The starting design is a helical minibinder of 87 residues, set against a bacterial coiled coil domain-containing protein.

Target: MSIKEKVKRQIDEMDDQIKVWEAKMDSAKAEAKAEYKEKLAVLKAKRNDVKARFEELADAAEDKWEESKDVFASASDSFKEGFNKLKSLFG

Starting design: SNDDEIVIAYAFWLLNFLAILDLGSEQAHRDAADVRRRYREGELDDRETRRRLRRIIRRVLDEDEDLDEEQARELRRLLRRLEEADR

This is the structural model for those sequences.
């Protein structure tokens, strides 16, 4: 699988996770909802950053995608931190 | 449950993240993709999906010498989360 295809899959997985977190937020206790909403917005912003970078490279050749993989890995790492913070709120 | 679903989705995400970094064997990533497809198609329930994901993650931890300490720690945390979902 190419780097472009791997990054596209990564974005799809981010989208899937955000949908699950949105459902969890809808069922959360009122006292926790504001913090969930804030952290979820940060998570969405990190997903949006990855999507924007993906769109900038959309038709680029494979060597450009290979040159960019560390940027996408770094952005994905930021998403990982956001996930772990949200997970800690649920226990 | 919703907790199971989020940990499962994160596992697929983390394994694909490692694939972007060329970490883990090609077989581990093929196995993960197959588990993901079967889970999304309804062939595997949450319990069986977690069991297969734990097996894949253990293989990555055992076989990949290029994982840094943070990556290995995150995979071990994920294993614990997948195990806790069985309780």
């Amino acid at each position: 699988m190419s780097i472009k295809e791997k990054v596209k899959r990564q974005i799809d997985e981010m989208d899937d996770q955000i949908k699950v977190w949105e459902a969890k937020m809808d069922s959360a206790k009122a006292e926790a909802k504001a913090e969930y909403k804030e952290k979820l917005a940060v998570l969405k912003a990190k997903r949006n950053d990855v999507k924007a970078r993906f769109e900038e490279l959309a038709d680029a050749a494979e060597d450009k995608w290979e040159e960019s993989k560390d940027v996408f890995a770094s952005a994905s790492d930021s998403f990982k931190e956001g996930f772990n913070k949200l997970k800690s709120l649920f226990g | 449950s919703n907790d199971d679903e989020i940990v499962i989705a994160y596992a697929f995400w983390l394994l694909n993240f490692l694939a972007i970094l060329d970490l883990g064997s090609e077989q581990a990533h093929r196995d993960a993709a197959d588990v993901r497809r079967r889970y999304r198609e309804g062939e595997l329930d949450d319990r069986e999906t977690r069991r297969r994901l734990r097996r894949i993650i253990r293989r990555v931890l055992d076989e990949d010498e290029d994982l840094d300490e943070e990556q290995a720690r995150e995979l071990r945390r994920l294993l614990r989360r997948l195990e806790e979902a069985d309780r």

The binder's first helix lies along the target's helices, presenting Ile6, Tyr10, Trp13, Phe17 and Ile20, while its second and fourth helices add mostly charged contacts on the flanks. All structures and outcomes here come from computation, and nothing has been measured. Each candidate is built on the best design so far, the incumbent, and compared with it.

## Candidate 1: R81E

Problem: If the R81E variant were built, would we expect it to outbind the incumbent?

Solution: Probably not; they are predicted to be even. On helix 4, the binder's Arg81 hydrogen-bonds to target Asn84 but sits near the equally positive Lys87. Glutamate makes a salt bridge with that lysine, yet gives up the hydrogen bond, and binder Glu70 and Glu74 lose touch with target Lys80. These changes may cancel. The starting design stays.

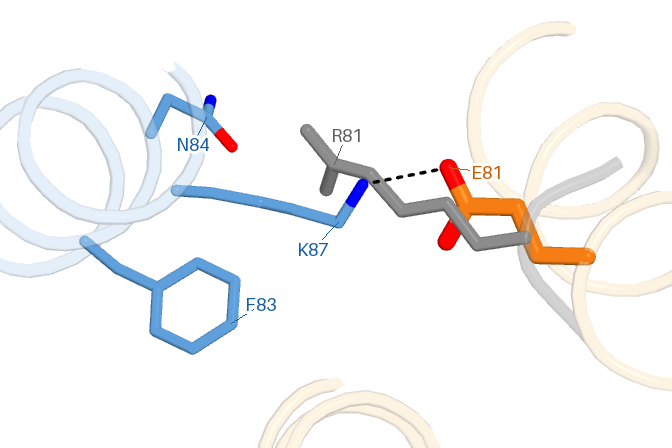
R81E beside target Phe83, Asn84 and Lys87, with the old side chain gray, the new one orange and the target's residues blue. These views use one predicted model apiece and draw its polar contacts as dashes; only those that persist from model to model count as bonds in the text.

## Candidate 2: E5D and E74M

Problem: Does predicted binding with E5D and E74M match, exceed or fall short of the incumbent's?

Solution: It falls short. On helix 1, Asp5 keeps its contact with target Val20 and adds a salt bridge to Lys24. On helix 4, Met74 still rests against target Lys80 but has no charge to complement it and cannot keep the hydrogen bond to Asn84. Neither edit can be blamed alone, and both are dropped.

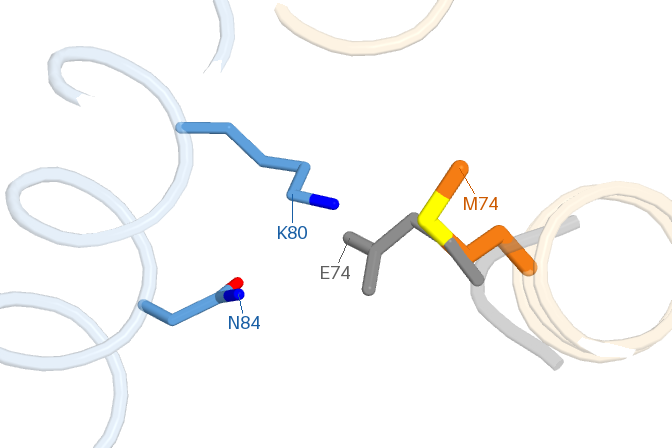
E74M beside target Lys80 and Asn84.

## Candidate 3: W13F and F17N

Problem: What happens to modelled binding when the binder carries W13F and F17N?

Solution: It stays about level. In the middle of helix 1, Phe13 covers the same target residues as tryptophan, including Met14 and Phe79. Asn17 trades packing against target Ala73 and Ser76 for a hydrogen bond to Ser76. One edit could be masking the other, and neither is kept.

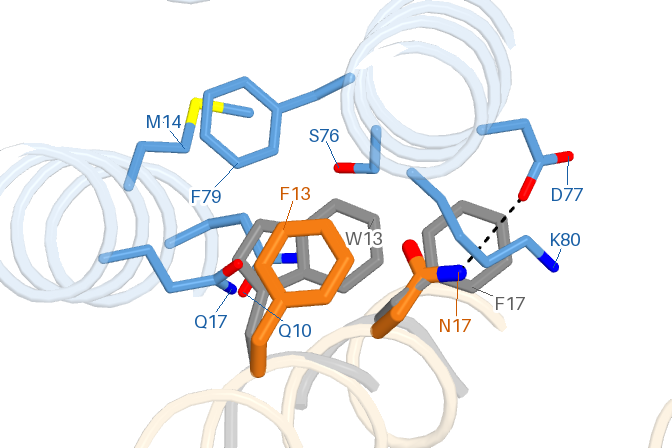
W13F and F17N among target Gln10, Met14, Ser76 and Phe79.

## Candidate 4: W13F and D46P

Problem: Is the variant with W13F and D46P predicted to bind more tightly or more loosely?

Solution: More tightly. Phe13 keeps most of tryptophan's partners, and binder Phe17 now reaches target Asp77. Position 46, on helix 3, has no lasting contact with the target before or after. The smaller ring may fit better, or proline may influence the fold; the credit cannot be divided. Both edits enter the new incumbent.

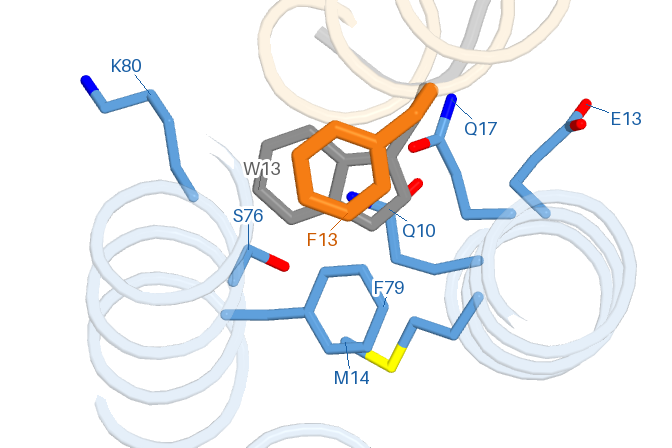
W13F among target Gln10, Glu13, Met14, Phe79 and Lys80.

## Candidate 5: F17I and A19F

Problem: Would a binder with F17I and A19F beat the incumbent in predicted binding?

Solution: No, it falls far short. On helix 1, Phe17 spans target Ala73, Ser76 and Asp77, whereas isoleucine reaches only Ser76. Phe19 keeps the backbone hydrogen bond to target Lys6 but loses alanine's packing there. Either loss could matter, and both edits are discarded.

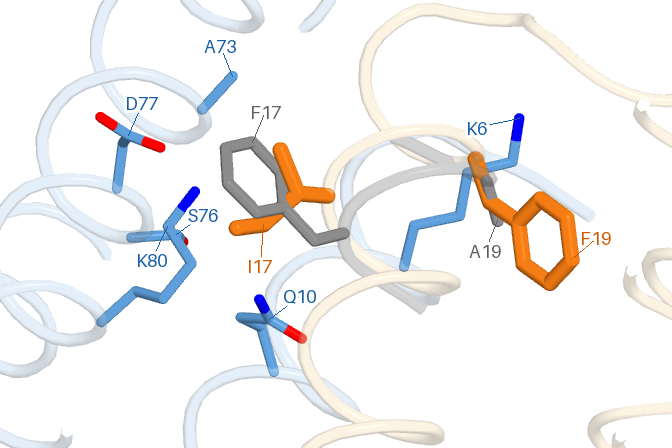
F17I and A19F near target Lys6, Ala73, Ser76 and Asp77.

## Candidate 6: E74D

Problem: Does E74D retain, exceed or fall short of the incumbent's computed binding?

Solution: It exceeds it. The incumbent's Glu74 only grazes target Lys80. Aspartate, one carbon shorter, packs against that lysine and forms a salt bridge, and binder Glu70 regains its own bridge to it. The shorter acid seems to place its charge better. E74D is carried forward.

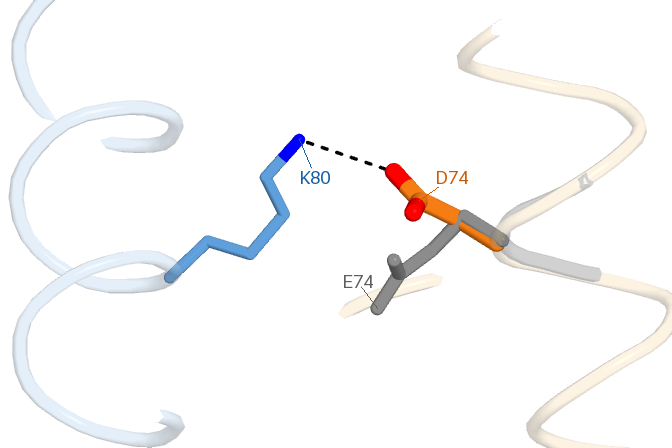
E74D beside target Lys80.

## Candidate 7: F13H

Problem: What does F13H do to predicted binding?

Solution: It deteriorates sharply. Histidine adds hydrogen bonds to target Gln10 and the backbone of Ser76, but loses packing against Glu13, Gln17 and Lys80. A smaller, polar ring probably suits the greasy patch around target Met14 and Phe79 poorly. Phe13 stays.

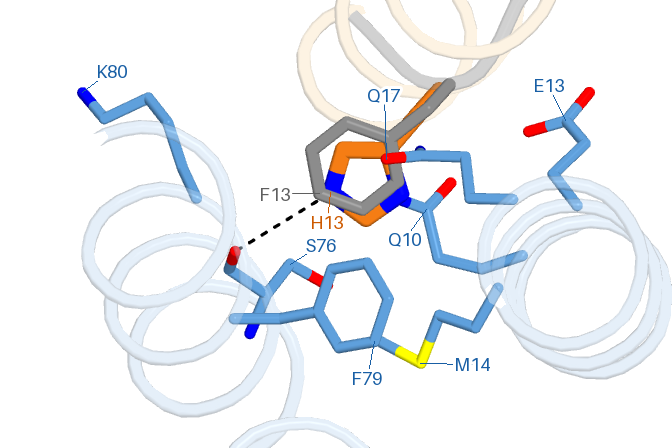
F13H among target Gln10, Met14, Ser76 and Phe79.

## Candidate 8: R36Y

Problem: Should we expect tighter or looser binding from R36Y?

Solution: Looser, by prediction. From helix 2, the binder's Arg36 forms salt bridges with target Glu13 and Asp16, despite lying near Arg9. Tyrosine keeps the packing and hydrogen-bonds to Asp16, but a neutral group seems a poor substitute beside these acids. The edit is dropped.

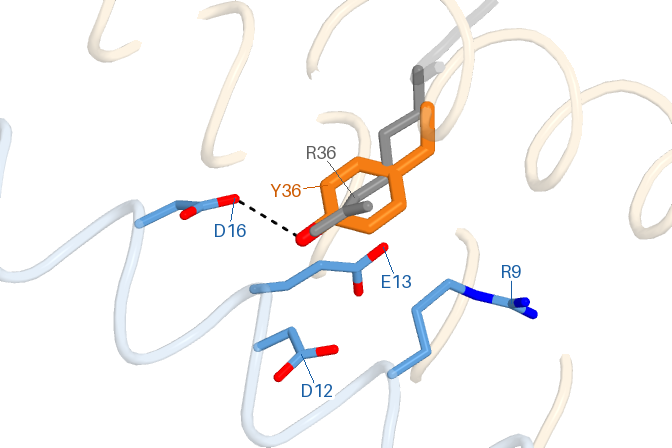
R36Y beside target Arg9, Asp12, Glu13 and Asp16.

## Candidate 9: Y10W

Problem: If built, would the Y10W variant be expected to outbind the incumbent?

Solution: Probably not; it is predicted to fall short. On helix 1, tryptophan lies against target Gln17, Lys80 and Phe83, just as tyrosine does. Binder Arg81 ends up near the like-charged target Lys87, but the contacts offer no clear explanation. Tyr10 stays.

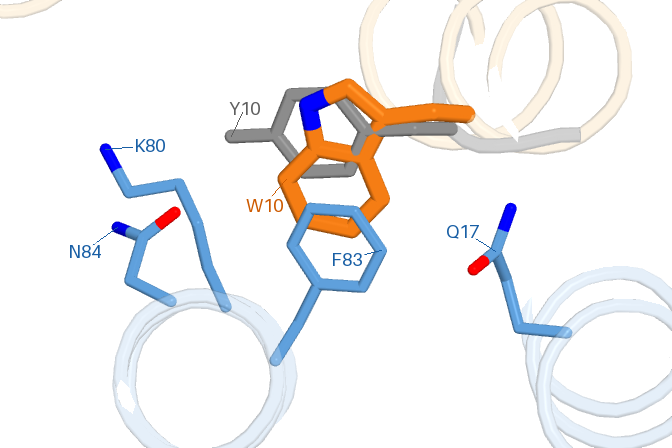
Y10W beside target Gln17, Lys80, Phe83 and Asn84.

## Candidate 10: N16Q

Problem: Does modelled binding with N16Q match, exceed or trail the incumbent's?

Solution: It trails. The binder's Asn16, on helix 1, hydrogen-bonds to both the backbone of target Lys6 and to Gln10. Glutamine packs more widely but loses the bond to Gln10, suggesting that the amide's exact reach matters. The edit is set aside.

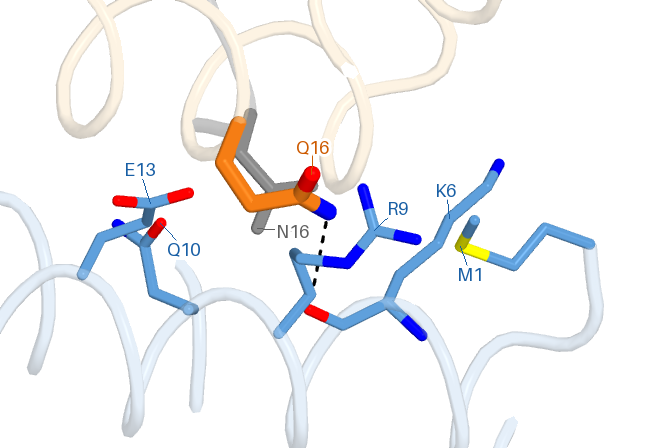
N16Q near target Lys6, Arg9, Gln10 and Glu13.

## Candidate 11: N16E

Problem: What happens to computed binding when the binder carries N16E?

Solution: It deteriorates greatly, and the binder can no longer be placed reliably on the target, so there are no new contacts to read. Glutamate has glutamine's extra length and, unlike an amide, cannot donate a hydrogen bond to the backbone of target Lys6, which may explain the larger drop. Asn16 stays.

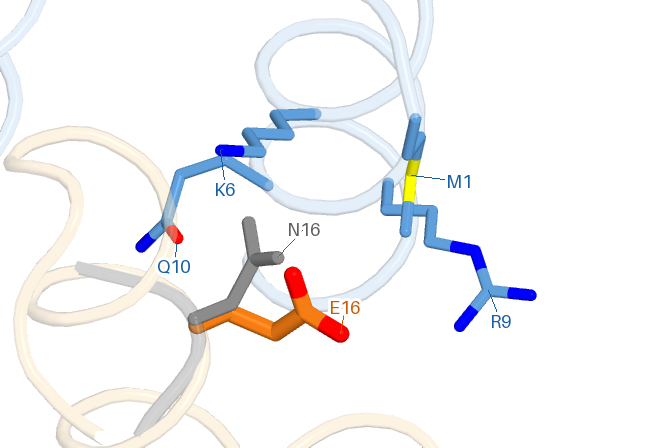
N16E near target Lys6, Arg9 and Gln10.

## Candidate 12: R36H

Problem: Is R36H predicted to bind more tightly or more loosely than the incumbent?

Solution: More loosely. Histidine packs against target Glu13 and hydrogen-bonds to it, but no longer reaches Asp16 or Arg9. As with tyrosine, the salt bridges disappear, which points to a need for a long, positive side chain. Arg36 stays.

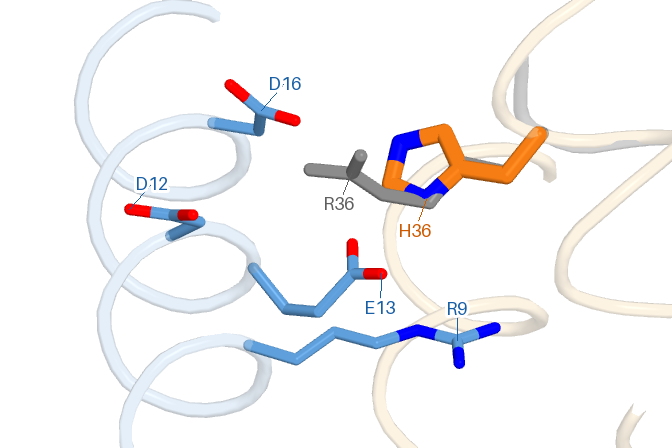
R36H beside target Arg9, Glu13 and Asp16.

## Candidate 13: R38A

Problem: Would R38A beat the incumbent in modelled binding?

Solution: Most likely, yes. Neither arginine nor alanine at this helix 2 position makes a persistent contact with the target, so the interface does not explain the gain. Alanine favors helices, and an effect on the binder's own fold is possible. R38A joins the incumbent.

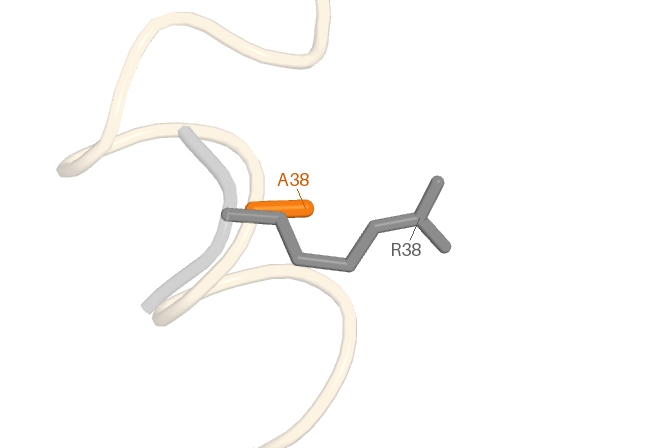
R38A, with no target residue near enough to be drawn.

## Candidate 14: I6T and F13S

Problem: Do I6T and F13S together retain, exceed or fall short of the incumbent's predicted binding?

Solution: They fall far short. On helix 1, Thr6 still touches target Val20, Trp21, Lys24 and Phe83, though it is less hydrophobic than isoleucine. Ser13 hydrogen-bonds to target Gln10 and Gln17 but loses all the ring's packing. That loss is the likelier cause, although the pair cannot prove it. Neither is kept.

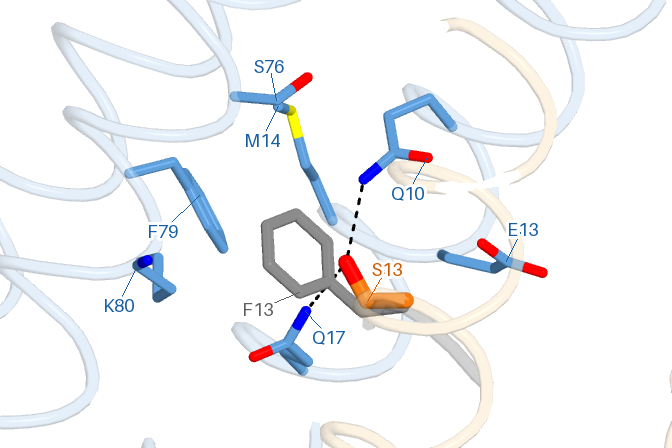
F13S among target Gln10, Met14, Gln17 and Phe79.

## Candidate 15: F13L

Problem: How does predicted binding respond to F13L?

Solution: It drops steeply. Leucine keeps target Glu13, Met14 and Phe79 but no longer packs against Gln10, Ser76 or Lys80. Being hydrophobic is apparently not enough; the site seems to need a broad ring. The incumbent stands.

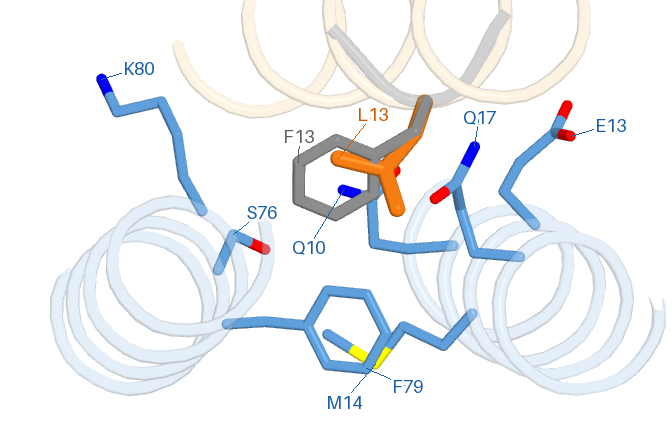
F13L among target Glu13, Met14, Ser76, Phe79 and Lys80.

## Candidate 16: F13L and E70D

Problem: With F13L and E70D, is modelled binding tighter or looser?

Solution: Much looser. Leu13 shows the same reduced packing. On helix 4, Asp70 escapes the like-charged target Asp77 but also loses the salt bridge to Lys80. F13L alone already causes a large drop, so the effect of E70D is unclear. Both are dropped.

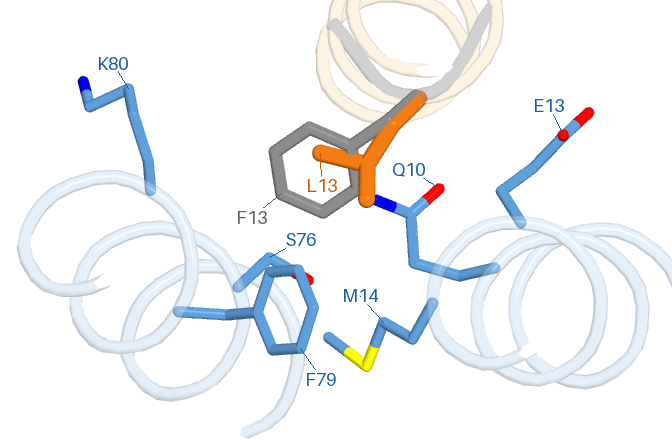
F13L beside target Gln10, Glu13, Met14 and Phe79.

## Candidate 17: F17N

Problem: Would F17N alone be expected to outbind the incumbent?

Solution: No, it is predicted to fall far short. Asparagine touches only target Ser76, giving up Ala73 and Asp77 as isoleucine did. In candidate 3 it hydrogen-bonded to Ser76 and came with W13F, which may have offset its cost. Here the bond is absent and the incumbent already has Phe13. Phe17 stays.

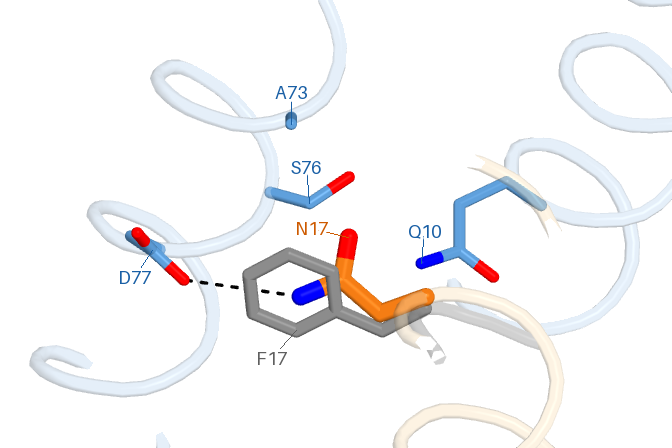
F17N near target Ala73, Ser76 and Asp77.

## Candidate 18: A33E

Problem: Does A33E retain, exceed or fall short of the incumbent's computed binding?

Solution: It roughly retains it. On helix 2, the binder's Ala33 just brushes target Arg9, and glutamate forms a salt bridge with it. Meanwhile binder Ile20 loses contact with target Ala73. Salt bridges must compete with water, so this one may add little. The edit is not kept.

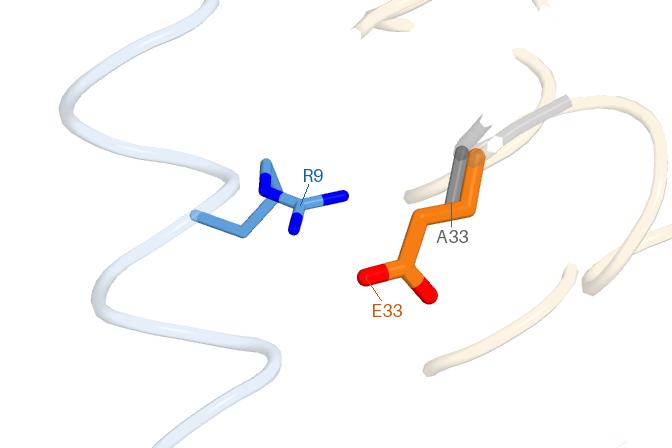
A33E beside target Arg9.

## What the target wants

The best design carries W13F, R38A, D46P and E74D. It is predicted to bind far better than the start, with a confidently modelled interface.

Final design: SNDDEIVIAYAFFLLNFLAILDLGSEQAHRDAADVRRAYREGELDPRETRRRLRRIIRRVLDEDEDLDEEQARDLRRLLRRLEEADR

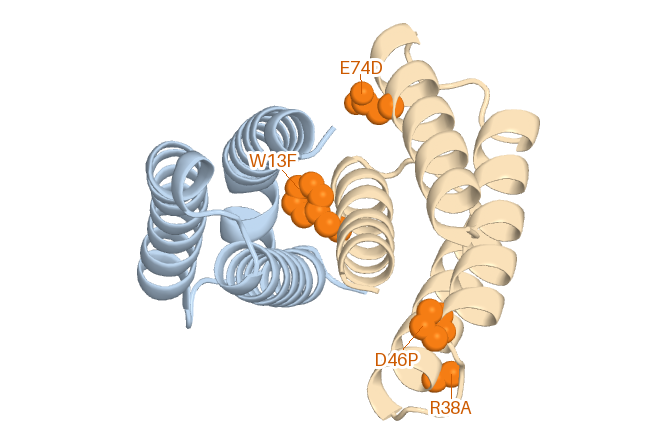
The final complex, with the target pale blue, the binder pale orange and the side chains that differ from the start as orange spheres.

The predictions favor an interface carried by the binder's first helix. Position 13 wants a large, nonpolar aromatic ring against target Met14 and Phe79, with phenylalanine in the best design; histidine and leucine fare badly, as does serine when paired with I6T. Position 17 favors phenylalanine across target Ala73, Ser76 and Asp77. Position 10 prefers tyrosine to tryptophan, and position 16 prefers a short amide that bonds to target Lys6 and Gln10. Binder Ile6 and Ile20 extend the packing, though neither is tested alone.

On the flanks, the predictions favor arginine at binder position 36 facing the target's acids, and aspartate at 74, which joins Glu70 at target Lys80. Extra salt bridges from binder positions 33 and 81 bring no clear gain, while alanine at 38 helps without a direct contact. Above all, they argue against trading aromatic packing for hydrogen bonds, lengthening or charging position 16, and removing the positive charge at 36.